# Side-chain replacements in a nanobody against ribosomal protein bS6

The strand face of the small ribosomal subunit protein bS6 from Bacillota posed a problem of mixed chemistry. Nonpolar and aromatic side chains lay among acidic and basic ones, so a binder covering the oily patches also had to accommodate charged groups that would otherwise face water. The binder was a 124-residue nanobody (VHH). Structures and binding changes alike were computed, not measured in the laboratory.

Target sequence: MAKITGKYEVLYIVNPTLGEESIAALVEKFKAMVEAEGTLLSIDEWGKRRLAYEINDLNEGYYVLMDMECKPEFPAELERVMKITEGVMRCLTTAVEA

Starting nanobody: EVQLVESGGGLVQPGGSLRLSCAASGFTGPVAHDSWVRQAPGKGLEWIGRITLLGTLHYNPSLKSLVTISRDNSKNTLYLQMNSLRAEDTATYYCAKTVVVISPSGELSLEYYWGQGTTVTVSS

In silico complex, binder last:
């Protein structure tokens, strides 16, 4: 039986005060995690955007959206790593139809 | 007040083309996706495709050769170009937006907004 995979989307917000090099390193870290466990279908770095409500006394965040295909167990692991990674303010994973 | 209004539907002959529009207003947060979805009479919803904030396009593979999604950000308008239409393409076509929301408590979520739909009938 072939591996069963699904399509998922992860939106995460990085502390914009880290600096460009540190933000790029975080983006590459999570991109590499996705590529190691599945297929990165797309990555959109939306960049710095104002927050409707402050998070940790910040009114901006650096938004990144990734689309991926992977085993259903992986999105929870990615989110767990994101939540313990310094500089990641928030993350959200959703299953994608089609 | 958030509104999505589809237009451009109507009667078209088999083999014809049609361009649908979706005008949006009242959105203040980042829009993760703009999407098109259709529902044929008596059938379930069928996803057509989406365009992300940065313009990345994703299509239903079964419809990819028949449709093109585009967006005019200056008019807050999403478009669906359909070509080589067949009777089975008869449906109500909806646009949708997926909006990123941060709550007063700082929690991240998605909100989904749908238009009322515009009807396309493909018949000779």

Numbering ran sequentially along each chain, not by an antibody scheme. Of the nanobody's three binding loops, CDR1 and CDR2 lay around target Glu9, Asp44, Trp46 and Asp67, while CDR3 reached target Leu11, Tyr53 and Leu92. Each variant was made from, and compared with, the best design so far, called the parent.

## 1. P30L, V100N and Y112M

Binder Pro30 rested against target Arg49 and Tyr63, and Val100 against target Leu11 and Trp46, while binder Tyr112 had no consistent partner. Replacing all three was predicted to be severely damaging. No reliable pose emerged. A polar amide may have suited the nonpolar surroundings of position 100 poorly, but its effect was not isolated.

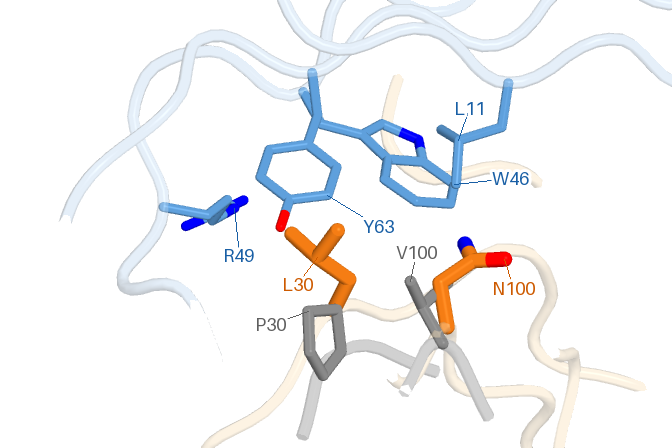
V100N and P30L, with old side chains in gray, new ones in orange, and target Leu11, Trp46, Arg49 and Tyr63 in blue. Dashes in these pictures mark polar contacts in a single prediction; the text follows the consensus of the predictions, so the two can differ.

## 2. L54R and H58L

In CDR2, Leu54 lay along target Asp44, Glu45 and Trp46, and His58 hydrogen-bonded to target Asp67. Predicted affinity increased, and this variant became the parent. Arg54 formed a backbone hydrogen bond to target Asp44, and Leu58 met target Leu41 and Asp67. Binder Arg50 exchanged its salt bridge with target Glu9 for a hydrogen bond to target Ser42. Either replacement could have supplied the gain.

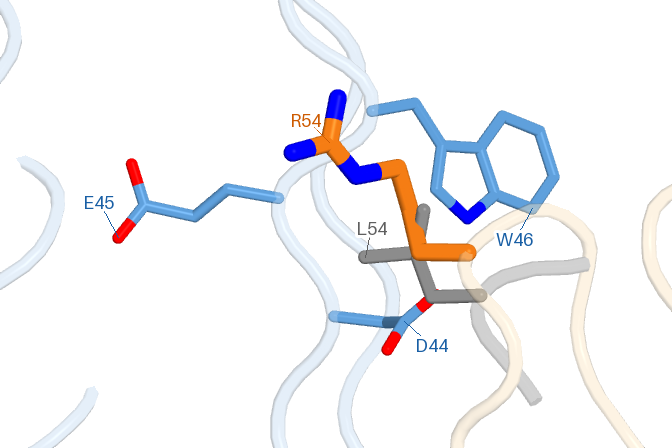
L54R beside target Asp44, Glu45 and Trp46.

## 3. R54H and L108S

Binder Arg54 contacted target Asp44 and Trp46, while Leu108 in CDR3 nestled among target Leu11, Ile13, Arg90, Cys91 and Leu92. The variant was expected to be a much weaker binder. It could not be placed with confidence. Serine probably left a largely nonpolar patch uncovered, although the histidine may have contributed.

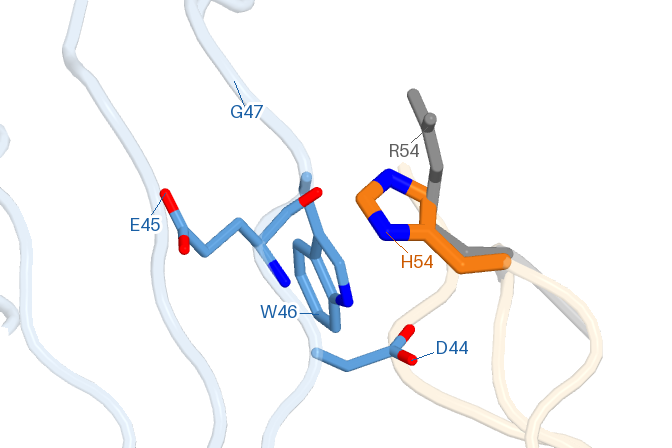
R54H, overlaid on the parent's pose, near target Asp44, Glu45 and Trp46.

## 4. R54G

This replacement removed the binder side chain that lay against target Asp44 and Trp46. It was computed to be favorable and was carried forward. Gly54 only grazed those residues, but binder Arg50 regained its salt bridge with target Glu9, and binder Thr52 shifted its packing from target Asp44 to Leu65. Glycine's small size or backbone freedom may have let CDR2 settle better.

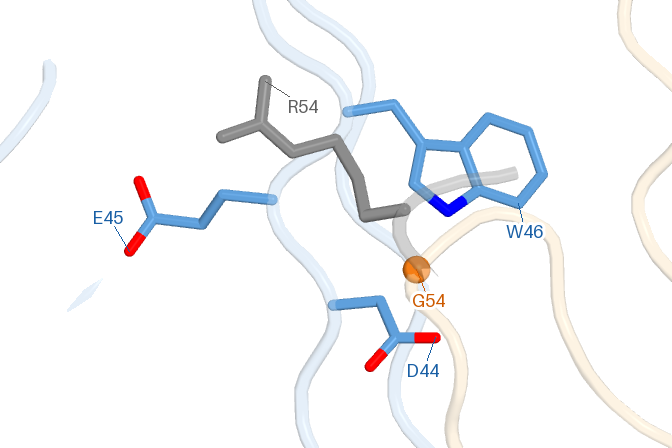
R54G beside target Asp44, Glu45 and Trp46.

## 5. L53A, G54E and P104L

Binder Leu53 leaned on target Trp46, Gly54 lay near target Asp44, and Pro104 met target Tyr53. Predicted affinity decreased sharply, and no dependable complex was obtained. Lost cover for the tryptophan, repulsion between acids and a looser CDR3 were all plausible causes.

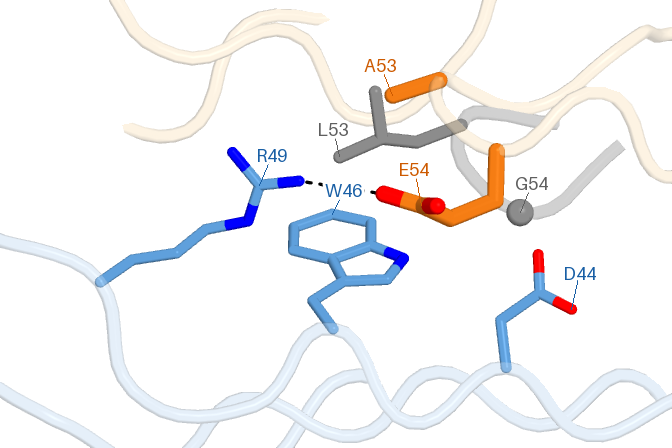
G54E and L53A near target Asp44, Trp46 and Arg49.

## 6. L58H

Binder Leu58, which in this parent only brushed target Val96, was returned to histidine. The replacement was predicted to be strongly damaging. His58 nevertheless recovered its hydrogen bond to target Asp67, so that bond may not have repaid the cost of taking polar groups out of water. This suggested that H58L had helped in variant 2.

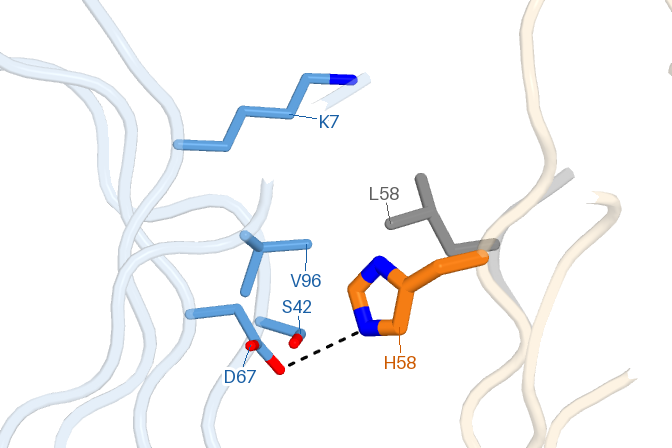
L58H among target Lys7, Ser42, Asp67 and Val96.

## 7. L53Q and G54K

Binder Leu53 lay against target Trp46, with Gly54 at the fringe of the same patch. The pair of replacements was computed to be unfavorable. Both new side chains touched the tryptophan, and they hydrogen-bonded to target Arg49 (Gln53) and the backbone of target Glu45 (Lys54). However, binder Arg50 lost target Glu9, and binder Thr52 lost target Leu65. This resembled the arrangement with Arg54, suggesting that a long basic residue there shifted the loop.

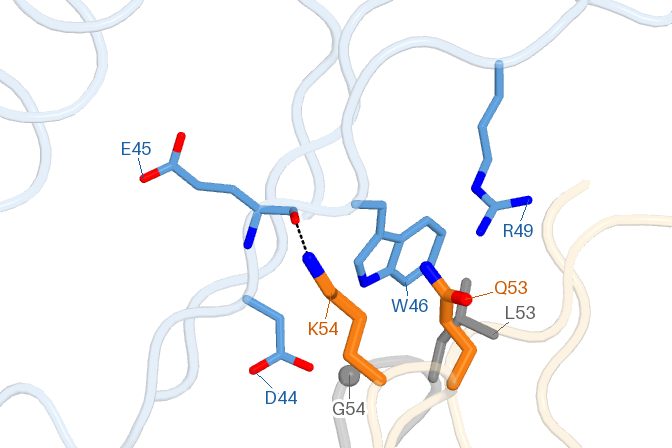
G54K and L53Q beside target Asp44, Glu45, Trp46 and Arg49.

## 8. A32P, T52S and L110Y

Binder Ala32 touched target Trp46, Thr52 engaged target Asp44 and Leu65, and Leu110 met target Leu92. A far weaker binder was expected from this combination. Its pose was uncertain, leaving no contacts to explain the loss. Proline may have distorted CDR1, or tyrosine may have crowded the target's strands.

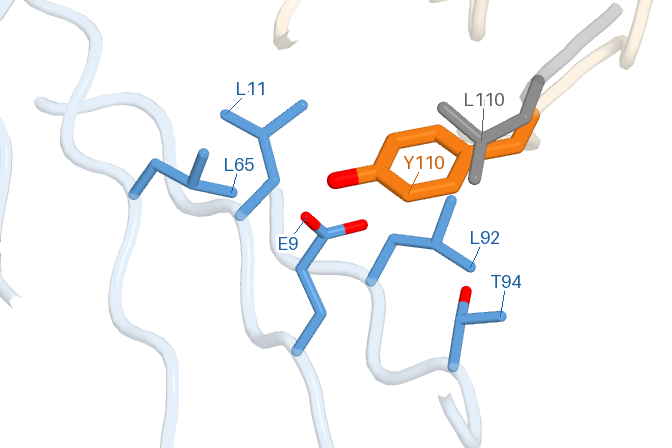
L110Y near target Glu9, Leu11, Leu65, Leu92 and Thr94.

## 9. T52S

Binder Thr52 hydrogen-bonded to target Asp44 and touched target Leu65. With serine as the only replacement, predicted affinity decreased. Ser52 kept the hydrogen bond but not the leucine contact, which suggested that threonine's methyl group supplied useful packing or helped orient the hydroxyl.

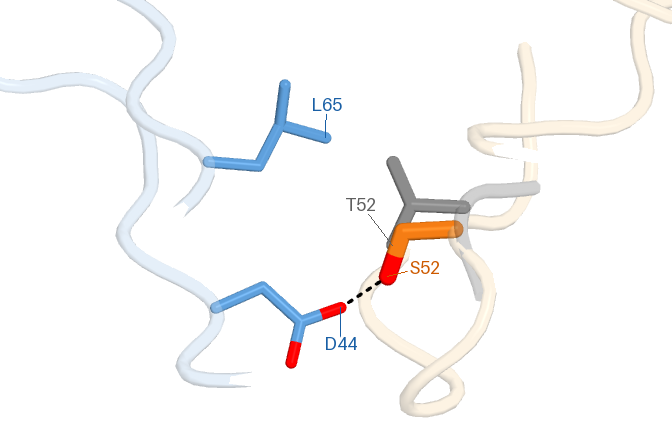
T52S with target Asp44 and Leu65.

## 10. A32G and G54R

Ala32 in CDR1 sat against target Trp46, which binder Gly54 scarcely reached. The variant was computed to be highly unfavorable, with no trustworthy pose. Arginine had already fared worse than glycine at position 54, and removing alanine's methyl group from beside the tryptophan probably compounded the loss.

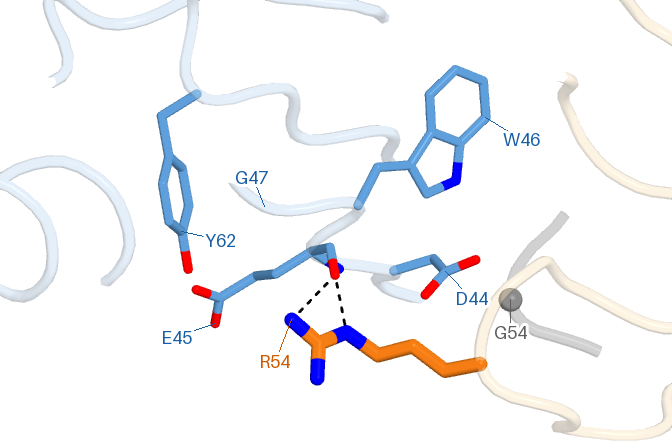
G54R near target Asp44, Glu45, Trp46 and Tyr62.

## 11. L53Y, L58F and V100P

Binder Leu53 contacted target Trp46, Leu58 skimmed target Val96, and Val100 lay against target Leu11 and Trp46. Together the replacements were predicted to be advantageous, and all three passed into the new parent.

Binder Tyr53 kept the tryptophan contact and added a hydrogen bond to target Arg49. Phe58 reached target Leu41 and Asp67, while Pro100 retained valine's partners. Binder Arg50 left target Glu9 for Val96 and the backbone of Glu97, and framework Trp47 met target Ala98. Broader aromatic surfaces and a stiffer CDR3 could each have helped, but none was tested alone.

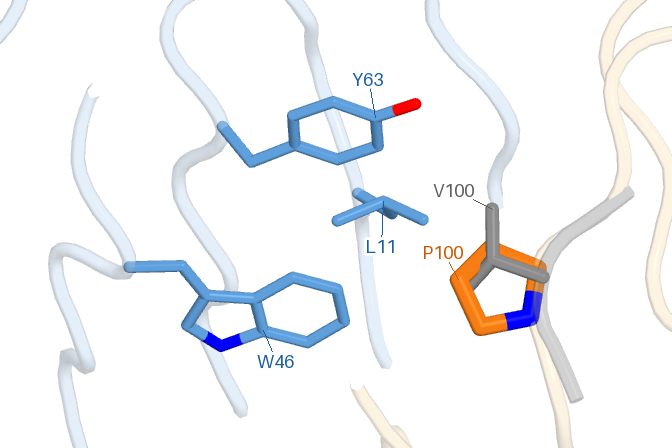
V100P beside target Leu11, Trp46 and Tyr63.

## 12. R50N and E107Y

Binder Arg50 formed a salt bridge with target Asp67 and also engaged target Val96 and Glu97, whereas binder Glu107 hardly met target Arg90. Predicted affinity decreased steeply. Neither new residue held a consistent contact, and the loss of arginine's interactions seemed the likelier cause.

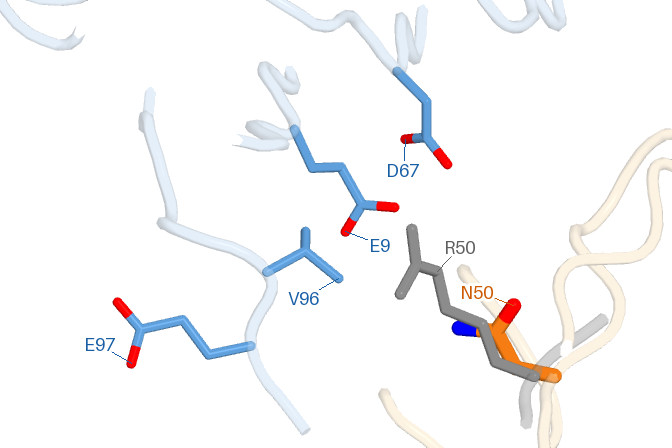
R50N near target Glu9, Asp67, Val96 and Glu97.

## 13. G106D

Gly106 in CDR3 made a backbone hydrogen bond to target Arg90. Aspartate was predicted to be very damaging here. It kept that bond and added a salt bridge to the same arginine, so the contacts did not explain the result. The loop may have needed a backbone shape that glycine adopts more easily.

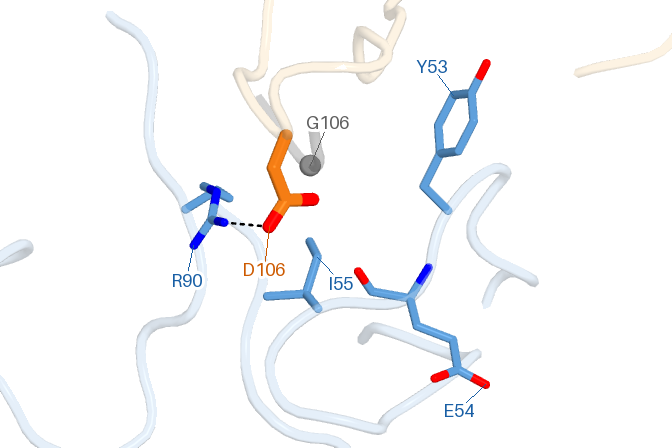
G106D with target Tyr53, Glu54, Ile55 and Arg90.

## 14. T52S and P104L

Binder Thr52 hydrogen-bonded to target Asp44, and Pro104 rested on target Tyr53. The variant was expected to be a much weaker binder. Ser52 lost the hydrogen bond, and although Leu104 still met the target tyrosine, binder Ile102 no longer did. Serine had been unfavorable alone in an earlier parent, and disturbed CDR3 packing may have added to the cost.

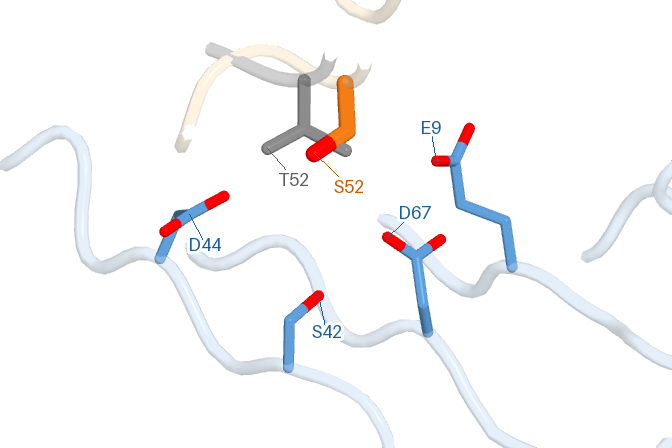
T52S among target Glu9, Ser42, Asp44 and Asp67.

## 15. T56N

Thr56 in CDR2 lay against target Ser42. Asparagine was predicted to be tolerated, with essentially no change, and the parent was retained. Asn56 kept the contact and added a hydrogen bond to target Asp44, which perhaps only replaced comparable bonds to water.

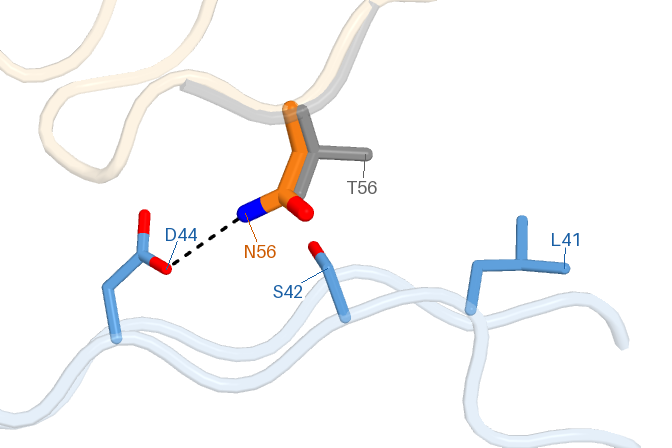
T56N beside target Leu41, Ser42 and Asp44.

## 16. R50E

This replacement reversed the charge of binder Arg50, the salt-bridge partner of target Asp67. It was computed to be strongly unfavorable. Glu50 paired with target Lys7 but sat close to target Glu9 and Asp67. Repulsion from these acids and the loss of arginine's contacts probably outweighed the new pairing, consistent with variant 12.

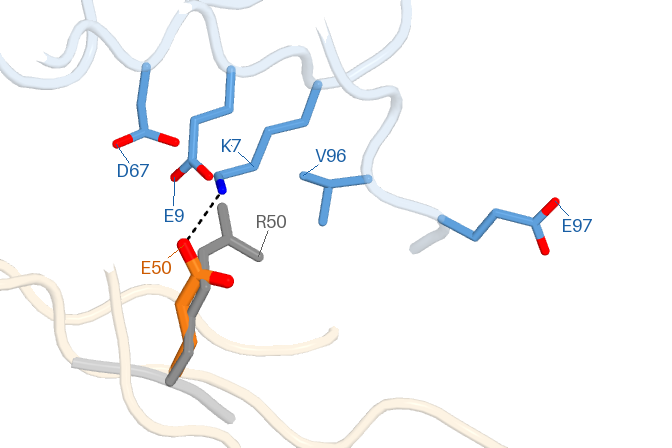
R50E among target Lys7, Glu9, Asp67, Val96 and Glu97.

## 17. V31Y, T56L and I102F

Binder Val31 lightly touched target Trp46, Thr56 met target Ser42, and Ile102 fitted against target Tyr53 and Ile55. Predicted affinity decreased greatly, and the binding geometry was left unresolved. All three new side chains were larger, so crowding was plausible, but no single position could be blamed.

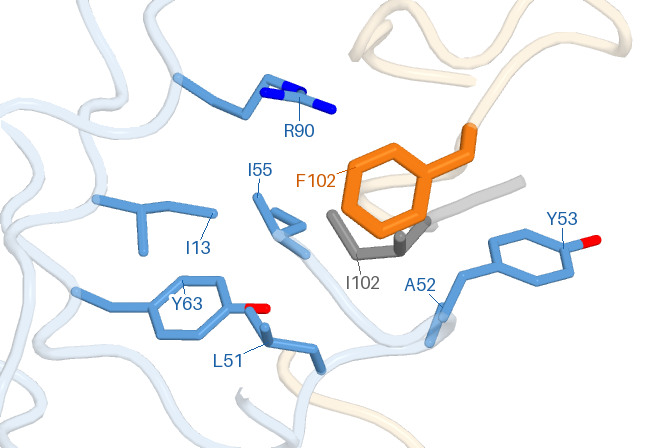
I102F near target Ile13, Leu51, Tyr53 and Ile55.

## 18. T52R and L110H

Binder Thr52 hydrogen-bonded to target Asp44, and Leu110 covered target Leu92 and Thr94. The pair of replacements was predicted to be severely damaging. No credible pose was found. Arginine may have been too long for threonine's space despite the nearby acid, and histidine too polar for leucine's.

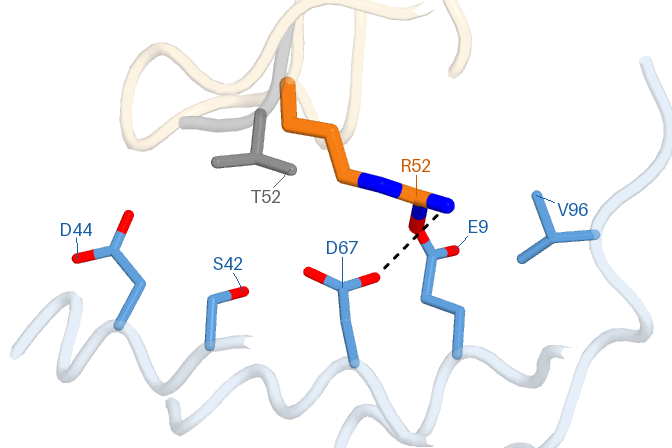
T52R near target Glu9, Ser42, Asp44 and Asp67.

## The best design and what the predictions favored

Variant 11 was the best design overall and was expected to be a far stronger binder than the starting nanobody, from which it differed by L53Y, L54G, H58F and V100P.

Final nanobody: EVQLVESGGGLVQPGGSLRLSCAASGFTGPVAHDSWVRQAPGKGLEWIGRITYGGTLFYNPSLKSLVTISRDNSKNTLYLQMNSLRAEDTATYYCAKTVPVISPSGELSLEYYWGQGTTVTVSS

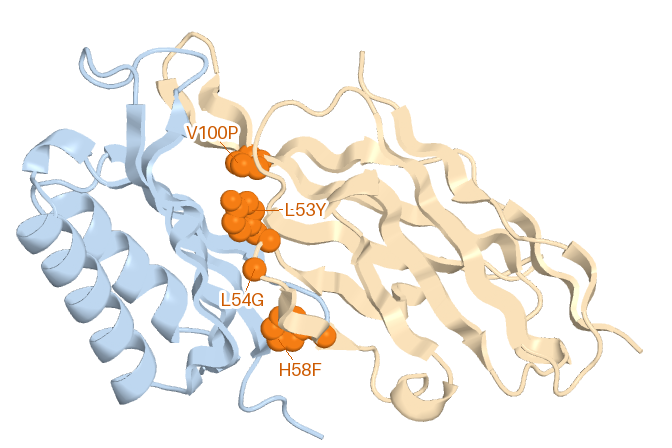
The final complex, with the target in pale blue, the binder in pale orange and side chains that differ from the start as orange spheres.

The predictions favored nonpolar cover for the target's hydrophobic patches. Binder Pro30, Ala32, Tyr53 and Pro100 surrounded target Trp46. In CDR3, Ile102 and Pro104 met target Tyr53, while Leu108 and Leu110 covered the strands around target Leu92. Support for these positions came from modelled contacts and combined replacements, so their individual weights remained uncertain.

Single replacements gave firmer guidance. On the binder, the predictions favored arginine at position 50 facing the target's acids, threonine over serine at 52, and glycine at 54 and 106. Position 58 did better with a hydrophobic residue, leucine or, in the best design, phenylalanine, while position 56 accepted threonine or asparagine.

The predictions argued against an acid at binder position 50 or 106, a long basic residue at 54, and histidine at 58. Less certainly, they also disfavored polar replacements for the nonpolar contacts of CDR3. An added hydrogen bond or salt bridge was not in itself enough to raise predicted affinity.